# Fitting a helical minibinder to a MoaD/ThiS family protein

A glycine marks the site on this target, a bacterial MoaD/ThiS family protein. It sits in a loop between acidic neighbors, and with no side chain it leaves its backbone open to approach. Our binder is a 75-residue helical miniprotein. Nothing here is measured: the structures and all effects on binding are computed.

Target sequence: MESNWDGSASPFQKERKLAHVTLPRSLSEKVEGELELEVDARNVRALIRALDLRFPGIGEILSGQTAVAIDGEILSEAGIEPLSAQSEVHFLPRVGGG

Starting binder: LRRLLERIAYFIVYLEELGDHRNARRLQRLKDRLGRRPSRRLARRIVRVMKRIARRGRNRLLRKMTIFIEREAAQ

The two are predicted to dock like this:
């Protein structure tokens, strides 16, 4: 049974806003052109898992070949970083990749 | 300096993703100069160029990235 904190948002009364995710262009074929997505995830690790479930194989690429920017900040260890409904997450090619 | 150069590099990477290759090359040249000869004046110039690019393109990520880069350059 899921419980709310003292926060009172419920799925029925308040539309849940999803994190906005942008993928690098190099993944276009693997995601069938869906380079901008809205995904419900509590942190970056959950986000990568959700994307991998939708597009098998992409999770390894996101973990190993990309850097993550959350709201403009490049994070070196982003896996546990929490996401909010308005977080803008960009996966960018890791520096040095040509 | 290292963190600053890395943040500038990701700004450039995102310009490439947007297809703005002219500005990406311009900033790459400035970034390479900064790496060879660190200078507060050059870092401030790079920030000014980034701000102009972000404003002209009306791009939220570029604007947000510029905030972090400007803070790093002030150190």
């Amino acid at each position: 049974m899921e419980s709310n904190w003292d926060g009172s948002a419920s799925p029925f009364q308040k539309e849940r806003k999803l994190a906005h995710v942008t993928l690098p262009r190099s993944l276009s074929e693997k995601v069938e052109g869906e380079l901008e997505l809205e995904v419900d995830a509590r942190n970056v690790r959950a986000l990568i898992r959700a994307l991998d479930l939708r597009f098998p194989g992409i999770g390894e690429i996101l973990s190993g070949q990309t850097a993550v920017a959350i709201d403009g900040e490049i994070l070196s260890e982003a896996g546990i970083e929490p996401l909010s409904a308005q977080s803008e997450v960009h996966f960018l090619p890791r520096v040095g990749g040509g | 300096l290292r963190r600053l150069l890395e943040r500038i590099a990701y700004f450039i990477v995102y310009l490439e993703e947007l297809g703005d290759h002219r500005n990406a090359r311009r900033l790459q040249r400035l970034k390479d100069r900064l790496g060879r000869r660190p200078s507060r004046r050059l870092a401030r110039r790079i920030v000014r160029v980034m701000k102009r690019i972000a404003r002209r393109g009306r791009n939220r990520l570029l604007r947000k990235m510029t905030i972090f880069i400007e803070r790093e350059a002030a150190q």

That glycine is target G72, flanked by D71 and E73. The binder's helix 4 meets this loop and the strand residues E88 and H90, while its helix 1 runs past target L92, P93 and V95 to P24 and R25. Mutations are always in the binder. Each mutant is built on the incumbent, the best design so far, and compared with it.

## 1. Y10D/Y14V/L18D

In helix 1, Y10 lies against target A67, I74, L92, R94 and V95 and hydrogen-bonds to the V95 backbone. Y14 rests on target H90 and L92, while L18 has no steady partner. Does Y10D/Y14V/L18D make the association less stable?

Result: Yes, it is predicted to be far less stable. D10 reaches only target I74, V14 only L92, and D18 makes no lasting contact. Short side chains probably leave bare the largely nonpolar surface that the rings covered.

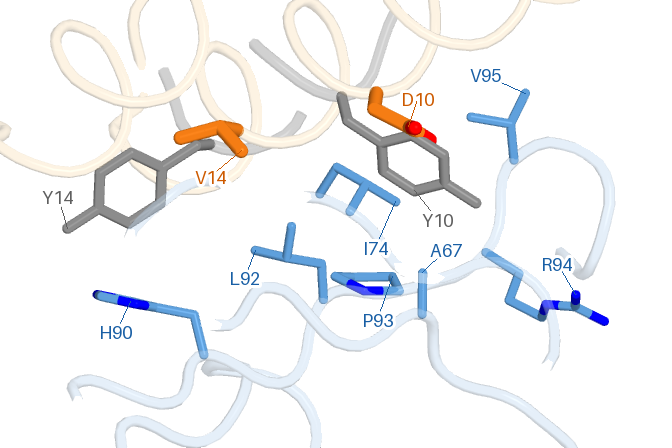
Y10D and Y14V near target I74, H90, L92 and V95, with old side chains gray, new ones orange and target residues blue. Throughout, dashed lines are the polar contacts of just the one model drawn; the description keeps to bonds found in a majority of the models.

## 2. Y10N/E17V/R60M

Besides the broadly packed Y10, this changes E17, which touches target P24 and P93 and hydrogen-bonds with R25, and R60, which forms a salt bridge with target E88. Is Y10N/E17V/R60M a gain, a loss or neutral?

Result: A large predicted loss. The binder has no reliable placement, so new contacts cannot be read. Giving up a ring, a hydrogen-bonding side chain and a charge pair together may be too much.

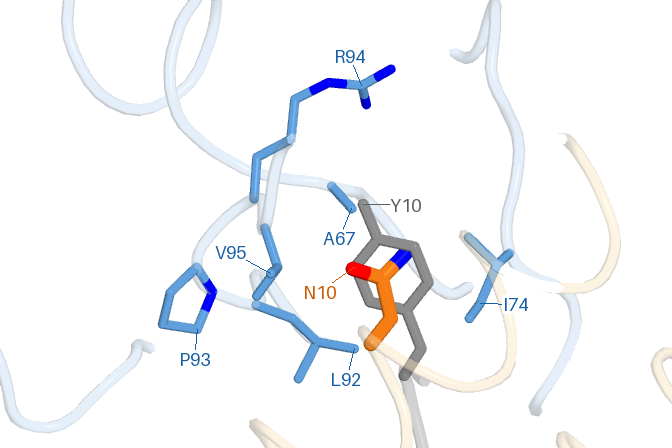
Y10N beside target A67, I74, L92 and V95.

## 3. V13I/Y14Q/F68D

V13 sits on target P93, Y14 on H90 and L92, and helix 4's F68 on G72 and E73. Should V13I/Y14Q/F68D be avoided?

Result: Yes, predicted binding drops sharply. I13 adds target V95, but Q14 only grazes L92, and binder E17 leaves P93. D68 puts a negative charge beside target E73, so repulsion may compound the loss of two rings.

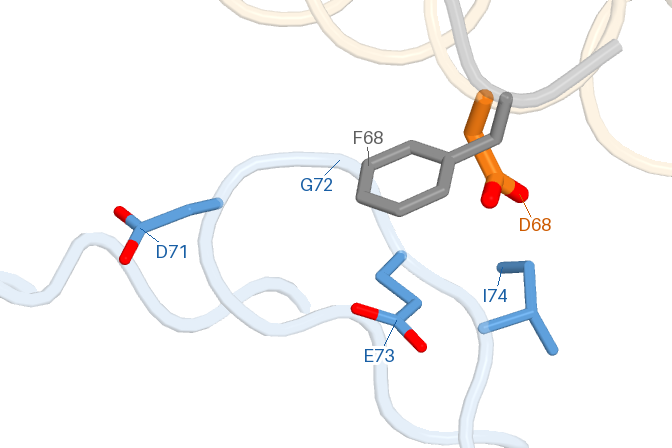
F68D beside target D71, G72, E73 and I74.

## 4. Y10W/E17M/R60K

Y10 bonds to the target's V95 backbone, E17 to R25, and R60 pairs with E88. Can we order Y10W/E17M/R60K without worrying about losing binding?

Result: No, binding is expected to fall steeply, and the pose is uncertain. Lysine keeps the positive charge, but tryptophan lacks tyrosine's hydroxyl and methionine lacks glutamate's carboxylate, so lost polar contacts are plausible causes.

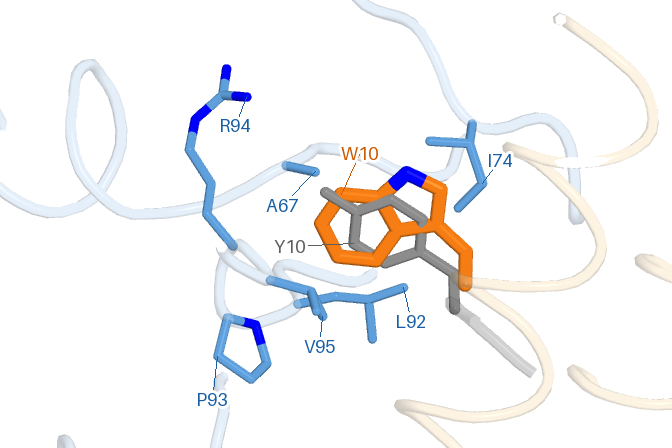
Y10W near target I74, L92, R94 and V95.

## 5. Y14F/L61F

Y14 covers target H90 and L92, and L61, in helix 4, touches only H90. Which binds more tightly, Y14F/L61F or the incumbent?

Result: The mutant, by prediction, and it becomes the incumbent. F14 keeps both partners without a hydroxyl. F61 retains target H90 and spreads onto A69, I70, D71, G72 and E88. A flat ring suits the open backbone around a glycine and probably explains the gain, though Y14F may contribute.

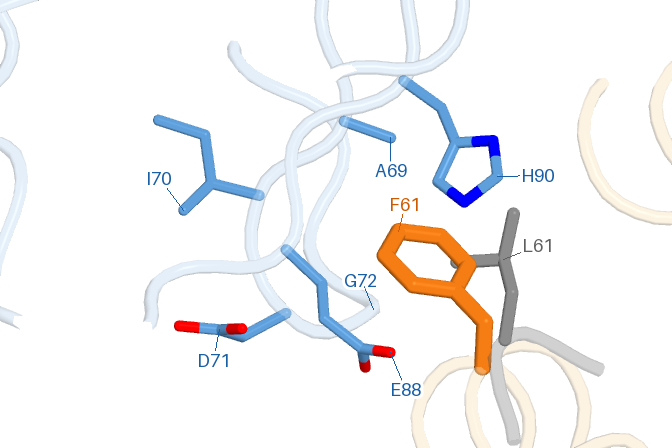
L61F among target A69, I70, D71, G72, E88 and H90.

## 6. V13M/F61A

V13 touches target P93, and F61 now spans the patch from A69 to H90. Does V13M/F61A destabilize the association?

Result: Yes, greatly, in the prediction. M13 still meets target P93, but A61 merely brushes G72, E88 and H90, and binder Y10 loses R94. A methyl group likely leaves the ring's space unfilled.

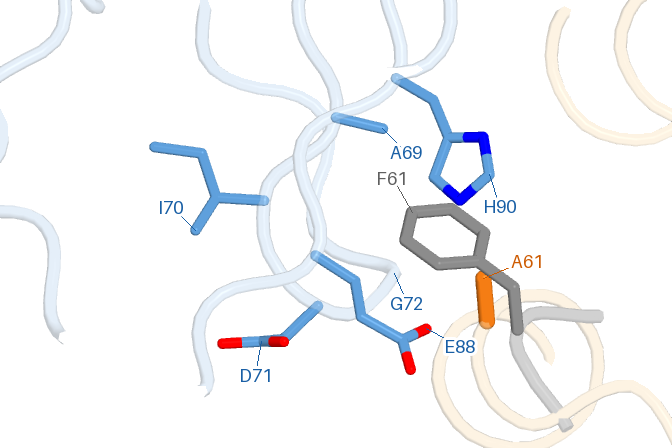
F61A near target G72, E88 and H90.

## 7. R7I/F61Y

Helix 1's R7 only skims target E73 and I74, while F61 nestles between the G72 loop and H90. How would you label R7I/F61Y: gain, loss or neutral?

Result: Loss, and the predicted loss is large. Y61 hydrogen-bonds to the backbone of target A69 and G72 but gives up I70. I7 has no steady contact, and binder M65 loses a contact it has picked up with target I74. The new bonds may not repay stripping water from a hydroxyl, or removing a positive charge near target E73 may hurt.

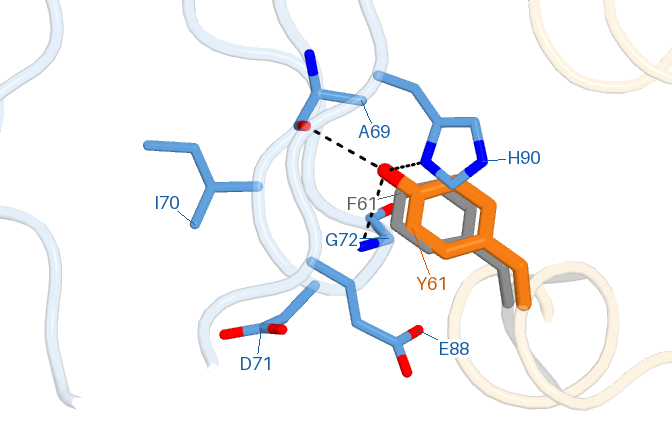
F61Y beside target A69, I70, G72 and H90.

## 8. A9G/G35S

A9, in helix 1, touches target V95, and G35, in helix 2, has no regular partner. Is A9G/G35S one to avoid?

Result: Not necessarily; it is predicted to be about neutral, and the incumbent stays. G9 hardly reaches target V95, S35 makes no steady contact, and binder M65 loses I74. These contacts seem to matter little, unless the serine compensates.

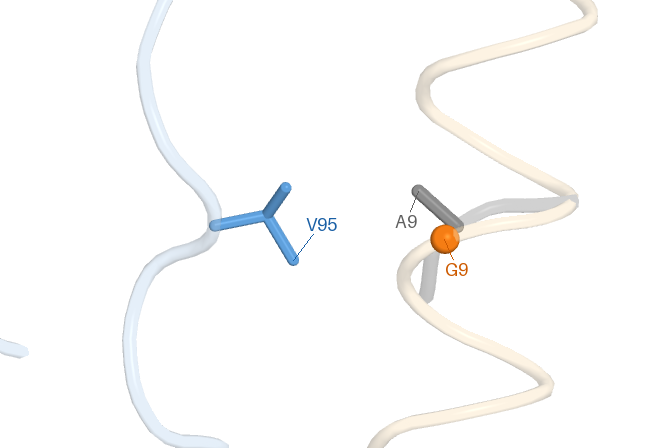
A9G beside target V95.

## 9. A9I/M65F

A9 meets target V95, and helix 4's M65 lies on G72 and I74. Is A9I/M65F safe to order?

Result: No, computed binding falls a long way. Both new side chains keep the old partners, but binder Y10 loses target R94 and F61 loses I70. The added bulk may nudge these neighboring rings out of place.

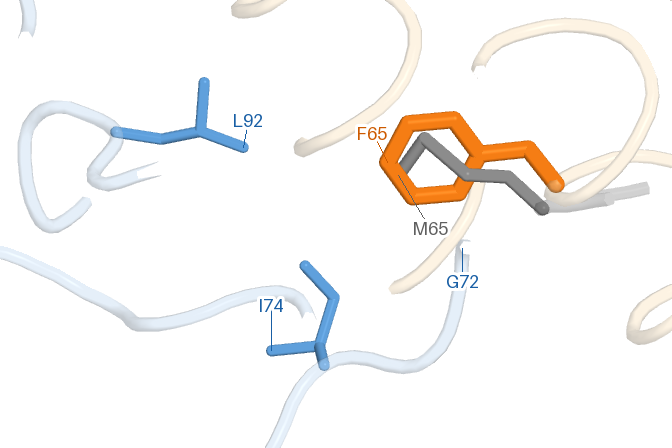
M65F beside target G72, I74 and L92.

## 10. F61R/F68R

F61 and F68 both lie on target G72, with the acidic D71 and E88 near the first and E73 near the second. Which holds the target more tightly, F61R/F68R or the incumbent?

Result: The incumbent, by a wide predicted margin. The mutant finds no convincing pose. Opposite charge looks inviting here, but flexible, well-hydrated arginines probably cannot replace the packing of the rings.

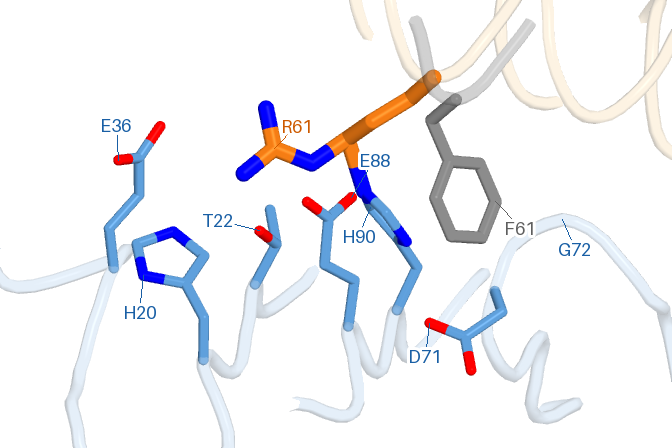
F61R with target D71, G72, E88 and H90, along with H20, T22 and E36.

## 11. F14Q/E17D/M65F

F14 covers target H90 and L92, E17 reaches P24, R25 and P93, and M65 touches G72 and I74. Does F14Q/E17D/M65F make the complex less stable?

Result: Yes, it is modelled as much less stable, with no dependable pose. Aspartate keeps the charge but may be too short to bond with target R25. The other two mutations have each appeared in a much poorer mutant, so the cause stays open.

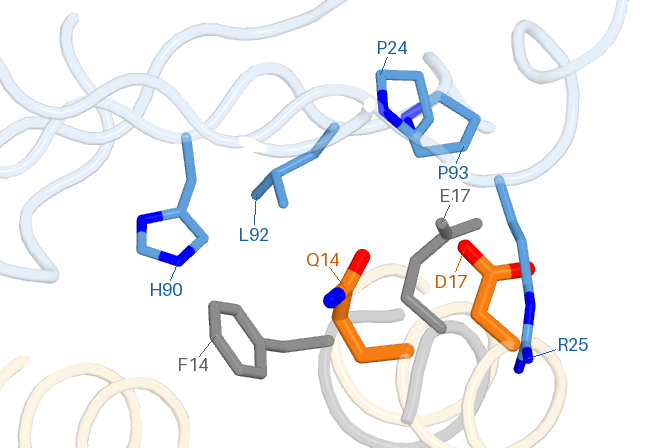
E17D and F14Q near target P24, R25, H90, L92 and P93.

## 12. Y10M/E17S/F68G

In the incumbent, Y10 contacts target A67, I74, R94 and V95, E17 bonds with R25, and F68 covers G72 and E73. Is Y10M/E17S/F68G a gain, a loss or neutral?

Result: A heavy predicted loss, with the binder's position unresolved. Both helices give up a ring, serine has little reach, and glycine may also loosen helix 4.

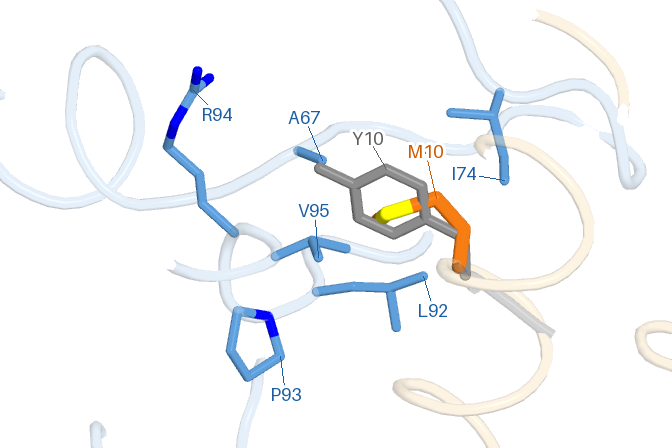
Y10M near target A67, I74, R94 and V95.

## 13. A9L/Y10R/E17Y

A9 and Y10 share target V95, and E17 sits by P24, R25 and P93. Should we steer clear of A9L/Y10R/E17Y?

Result: Yes, expected binding is far weaker, and no trustworthy pose emerges. R10 would bring a positive charge toward target R94, while Y17 removes a negative one near R25. Either could be costly.

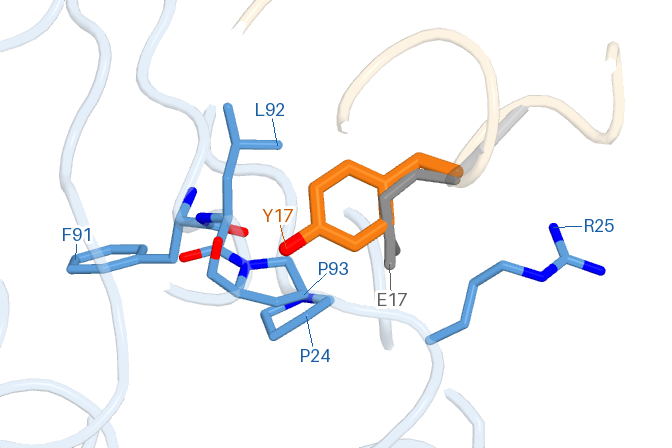
E17Y, with the mutant laid onto the earlier design's pose, near target P24, R25 and P93.

## 14. A9L/F61I

A9 touches target V95, while F61 bridges from the G72 loop to E88 and H90. Can we order A9L/F61I and count on binding holding up?

Result: No, binding is predicted to drop, plainly but not drastically. L9 keeps target V95. I61 retains E88 and H90 but misses A69 through G72, much like the original leucine. Hydrophobicity without the ring's shape seems insufficient.

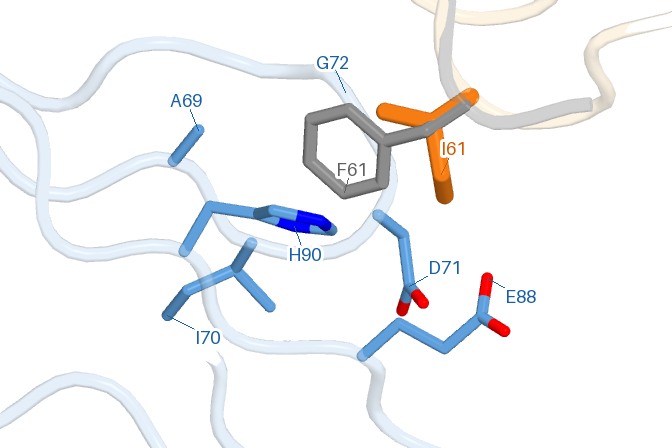
F61I near target A69, G72, E88 and H90.

## 15. Y10W/F68L

Y10 packs against target A67, I74, R94 and V95, bonding to the V95 backbone, and F68 lies on G72 and E73. Which binds more tightly, Y10W/F68L or the incumbent?

Result: The incumbent is predicted to, by far. L68 keeps its partners. W10 touches target A67, I74 and L92 but loses R94, V95 and the hydrogen bond, and binder M65 leaves I74. A larger ring apparently cannot stand in for tyrosine's shape and hydroxyl.

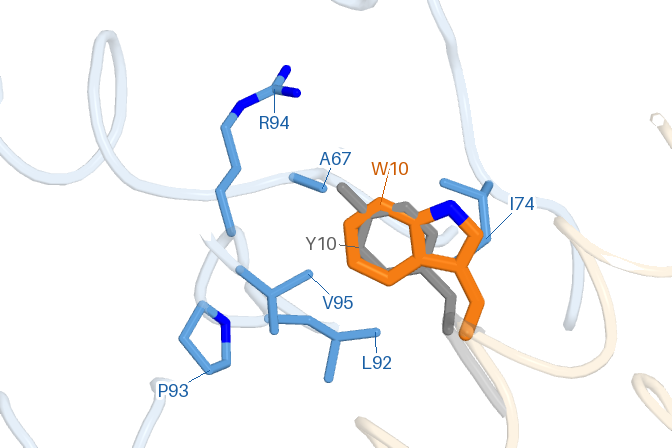
Y10W among target A67, I74, L92, R94 and V95.

## 16. D32R/I67E/R71E

Binder D32, in helix 2, and binder I67 and R71, in helix 4, make no steady contact with the target. Does D32R/I67E/R71E make the association less stable?

Result: No, it is predicted to become more stable, and this mutant is the new incumbent. The replacements also stay off the target, so contacts do not explain the gain. A better balance of charge within the binder is one possibility.

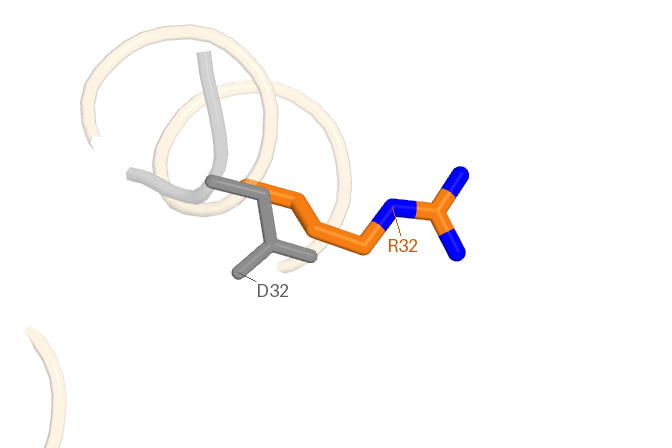
D32R, with no target residue close enough to draw.

## 17. L1Q/V47I

L1, at the start of the binder, and V47, in helix 3, have no regular target partners. Would you call L1Q/V47I a gain, a loss or neutral?

Result: A predicted gain, and the mutant takes over as incumbent. Neither new residue engages the target, so the interface offers no explanation. Isoleucine might improve the binder's own packing, or glutamine might better suit a chain end.

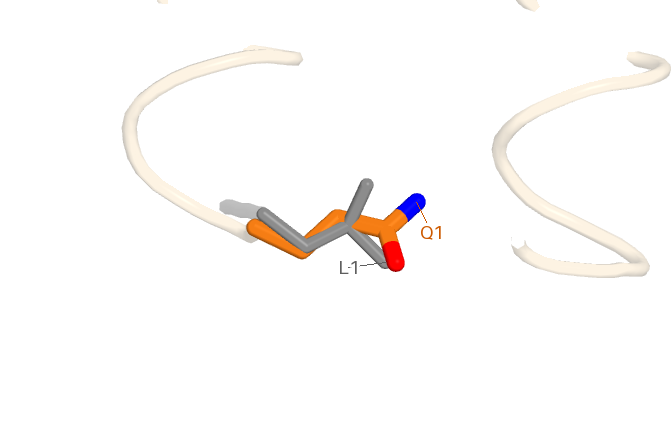
L1Q, with no target residue near enough to show.

## 18. F61H/M65Q

F61 covers the patch from target A69 to H90, with M65 next to it on G72 and I74. Should F61H/M65Q be avoided?

Result: Yes, modelled binding drops steeply, and the pose becomes doubtful. Both replacements are roughly the size of the originals but more polar, which suggests that this patch prefers nonpolar cover.

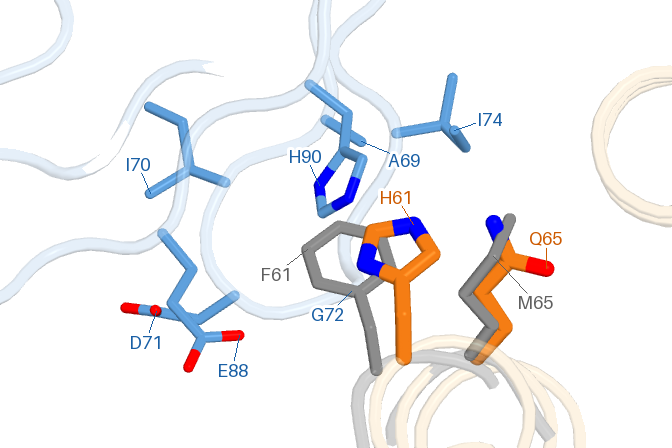
F61H and M65Q near target A69, G72, I74 and H90.

## 19. Y10W/F68Y

Y10 now contacts target A67, I74, L92, R94 and V95, with its hydrogen bond intact, and F68 rests on G72 and E73. Can we order Y10W/F68Y without worry?

Result: No, a large drop in binding is predicted. Y68 keeps the same partners, but W10 again loses target R94, V95 and the hydrogen bond, and binder A9 also leaves V95. This repeat with a different residue at 68 points toward the tryptophan, without isolating it.

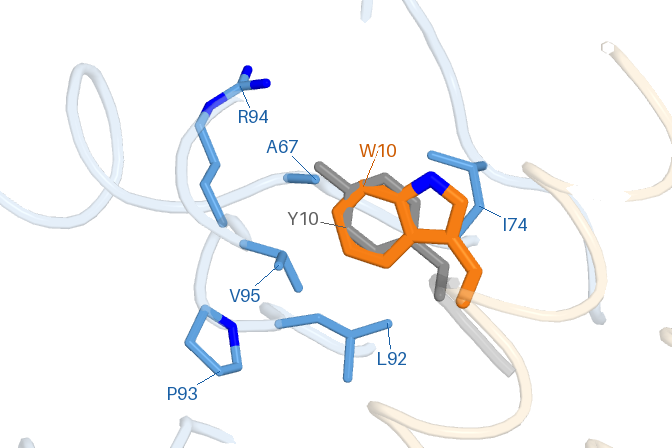
Y10W beside target A67, I74, L92, R94 and V95.

## What the target wants

The best design is mutant 17, which carries Y14F/L61F, D32R/I67E/R71E and L1Q/V47I. Its modelled interface is confident, and it is predicted to bind far better than the starting design.

Final binder: QRRLLERIAYFIVFLEELGDHRNARRLQRLKRRLGRRPSRRLARRIIRVMKRIARRGRNRFLRKMTEFIEEEAAQ

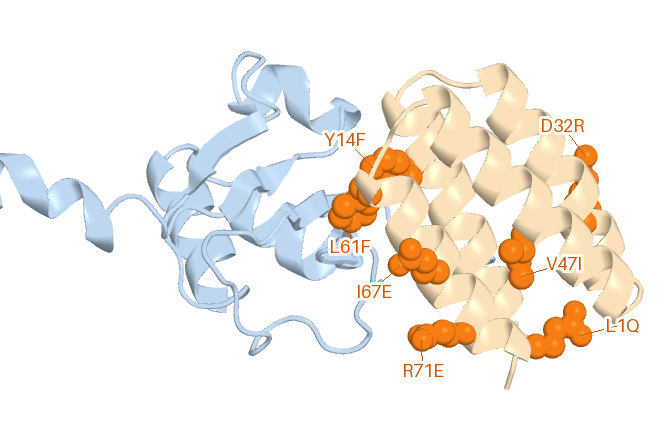
The whole final complex, with the target pale blue, the binder pale orange and the side chains that differ from the start as orange spheres.

Every mutant combines mutations, so preferences at single positions are inferences. On binder helix 1, the predictions favor tyrosine at 10, lying across target A67, I74, L92 and R94 and bonding to the V95 backbone. They favor phenylalanine at 14 over target H90 and L92, and glutamate at 17 to reach R25. A9 and V13 supply compact packing on target V95 and P93.

On helix 4, they favor phenylalanine at 61, between the target's G72 loop and H90, with M65 and F68 extending the nonpolar cover along that loop. Around this core, binder R60 pairs with target E88, and K64 rests on D71, though without its initial salt bridges. Positions away from the interface also offer predicted gains.

The predictions argue against replacing Y10 or E17, putting small or polar side chains at 14 and 61, adding bulk at 9 and 65, and placing an acid at 68 beside target E73. Although the target's loop is acidic, the favored designs meet it with closely fitted nonpolar side chains and keep their charges at the rim.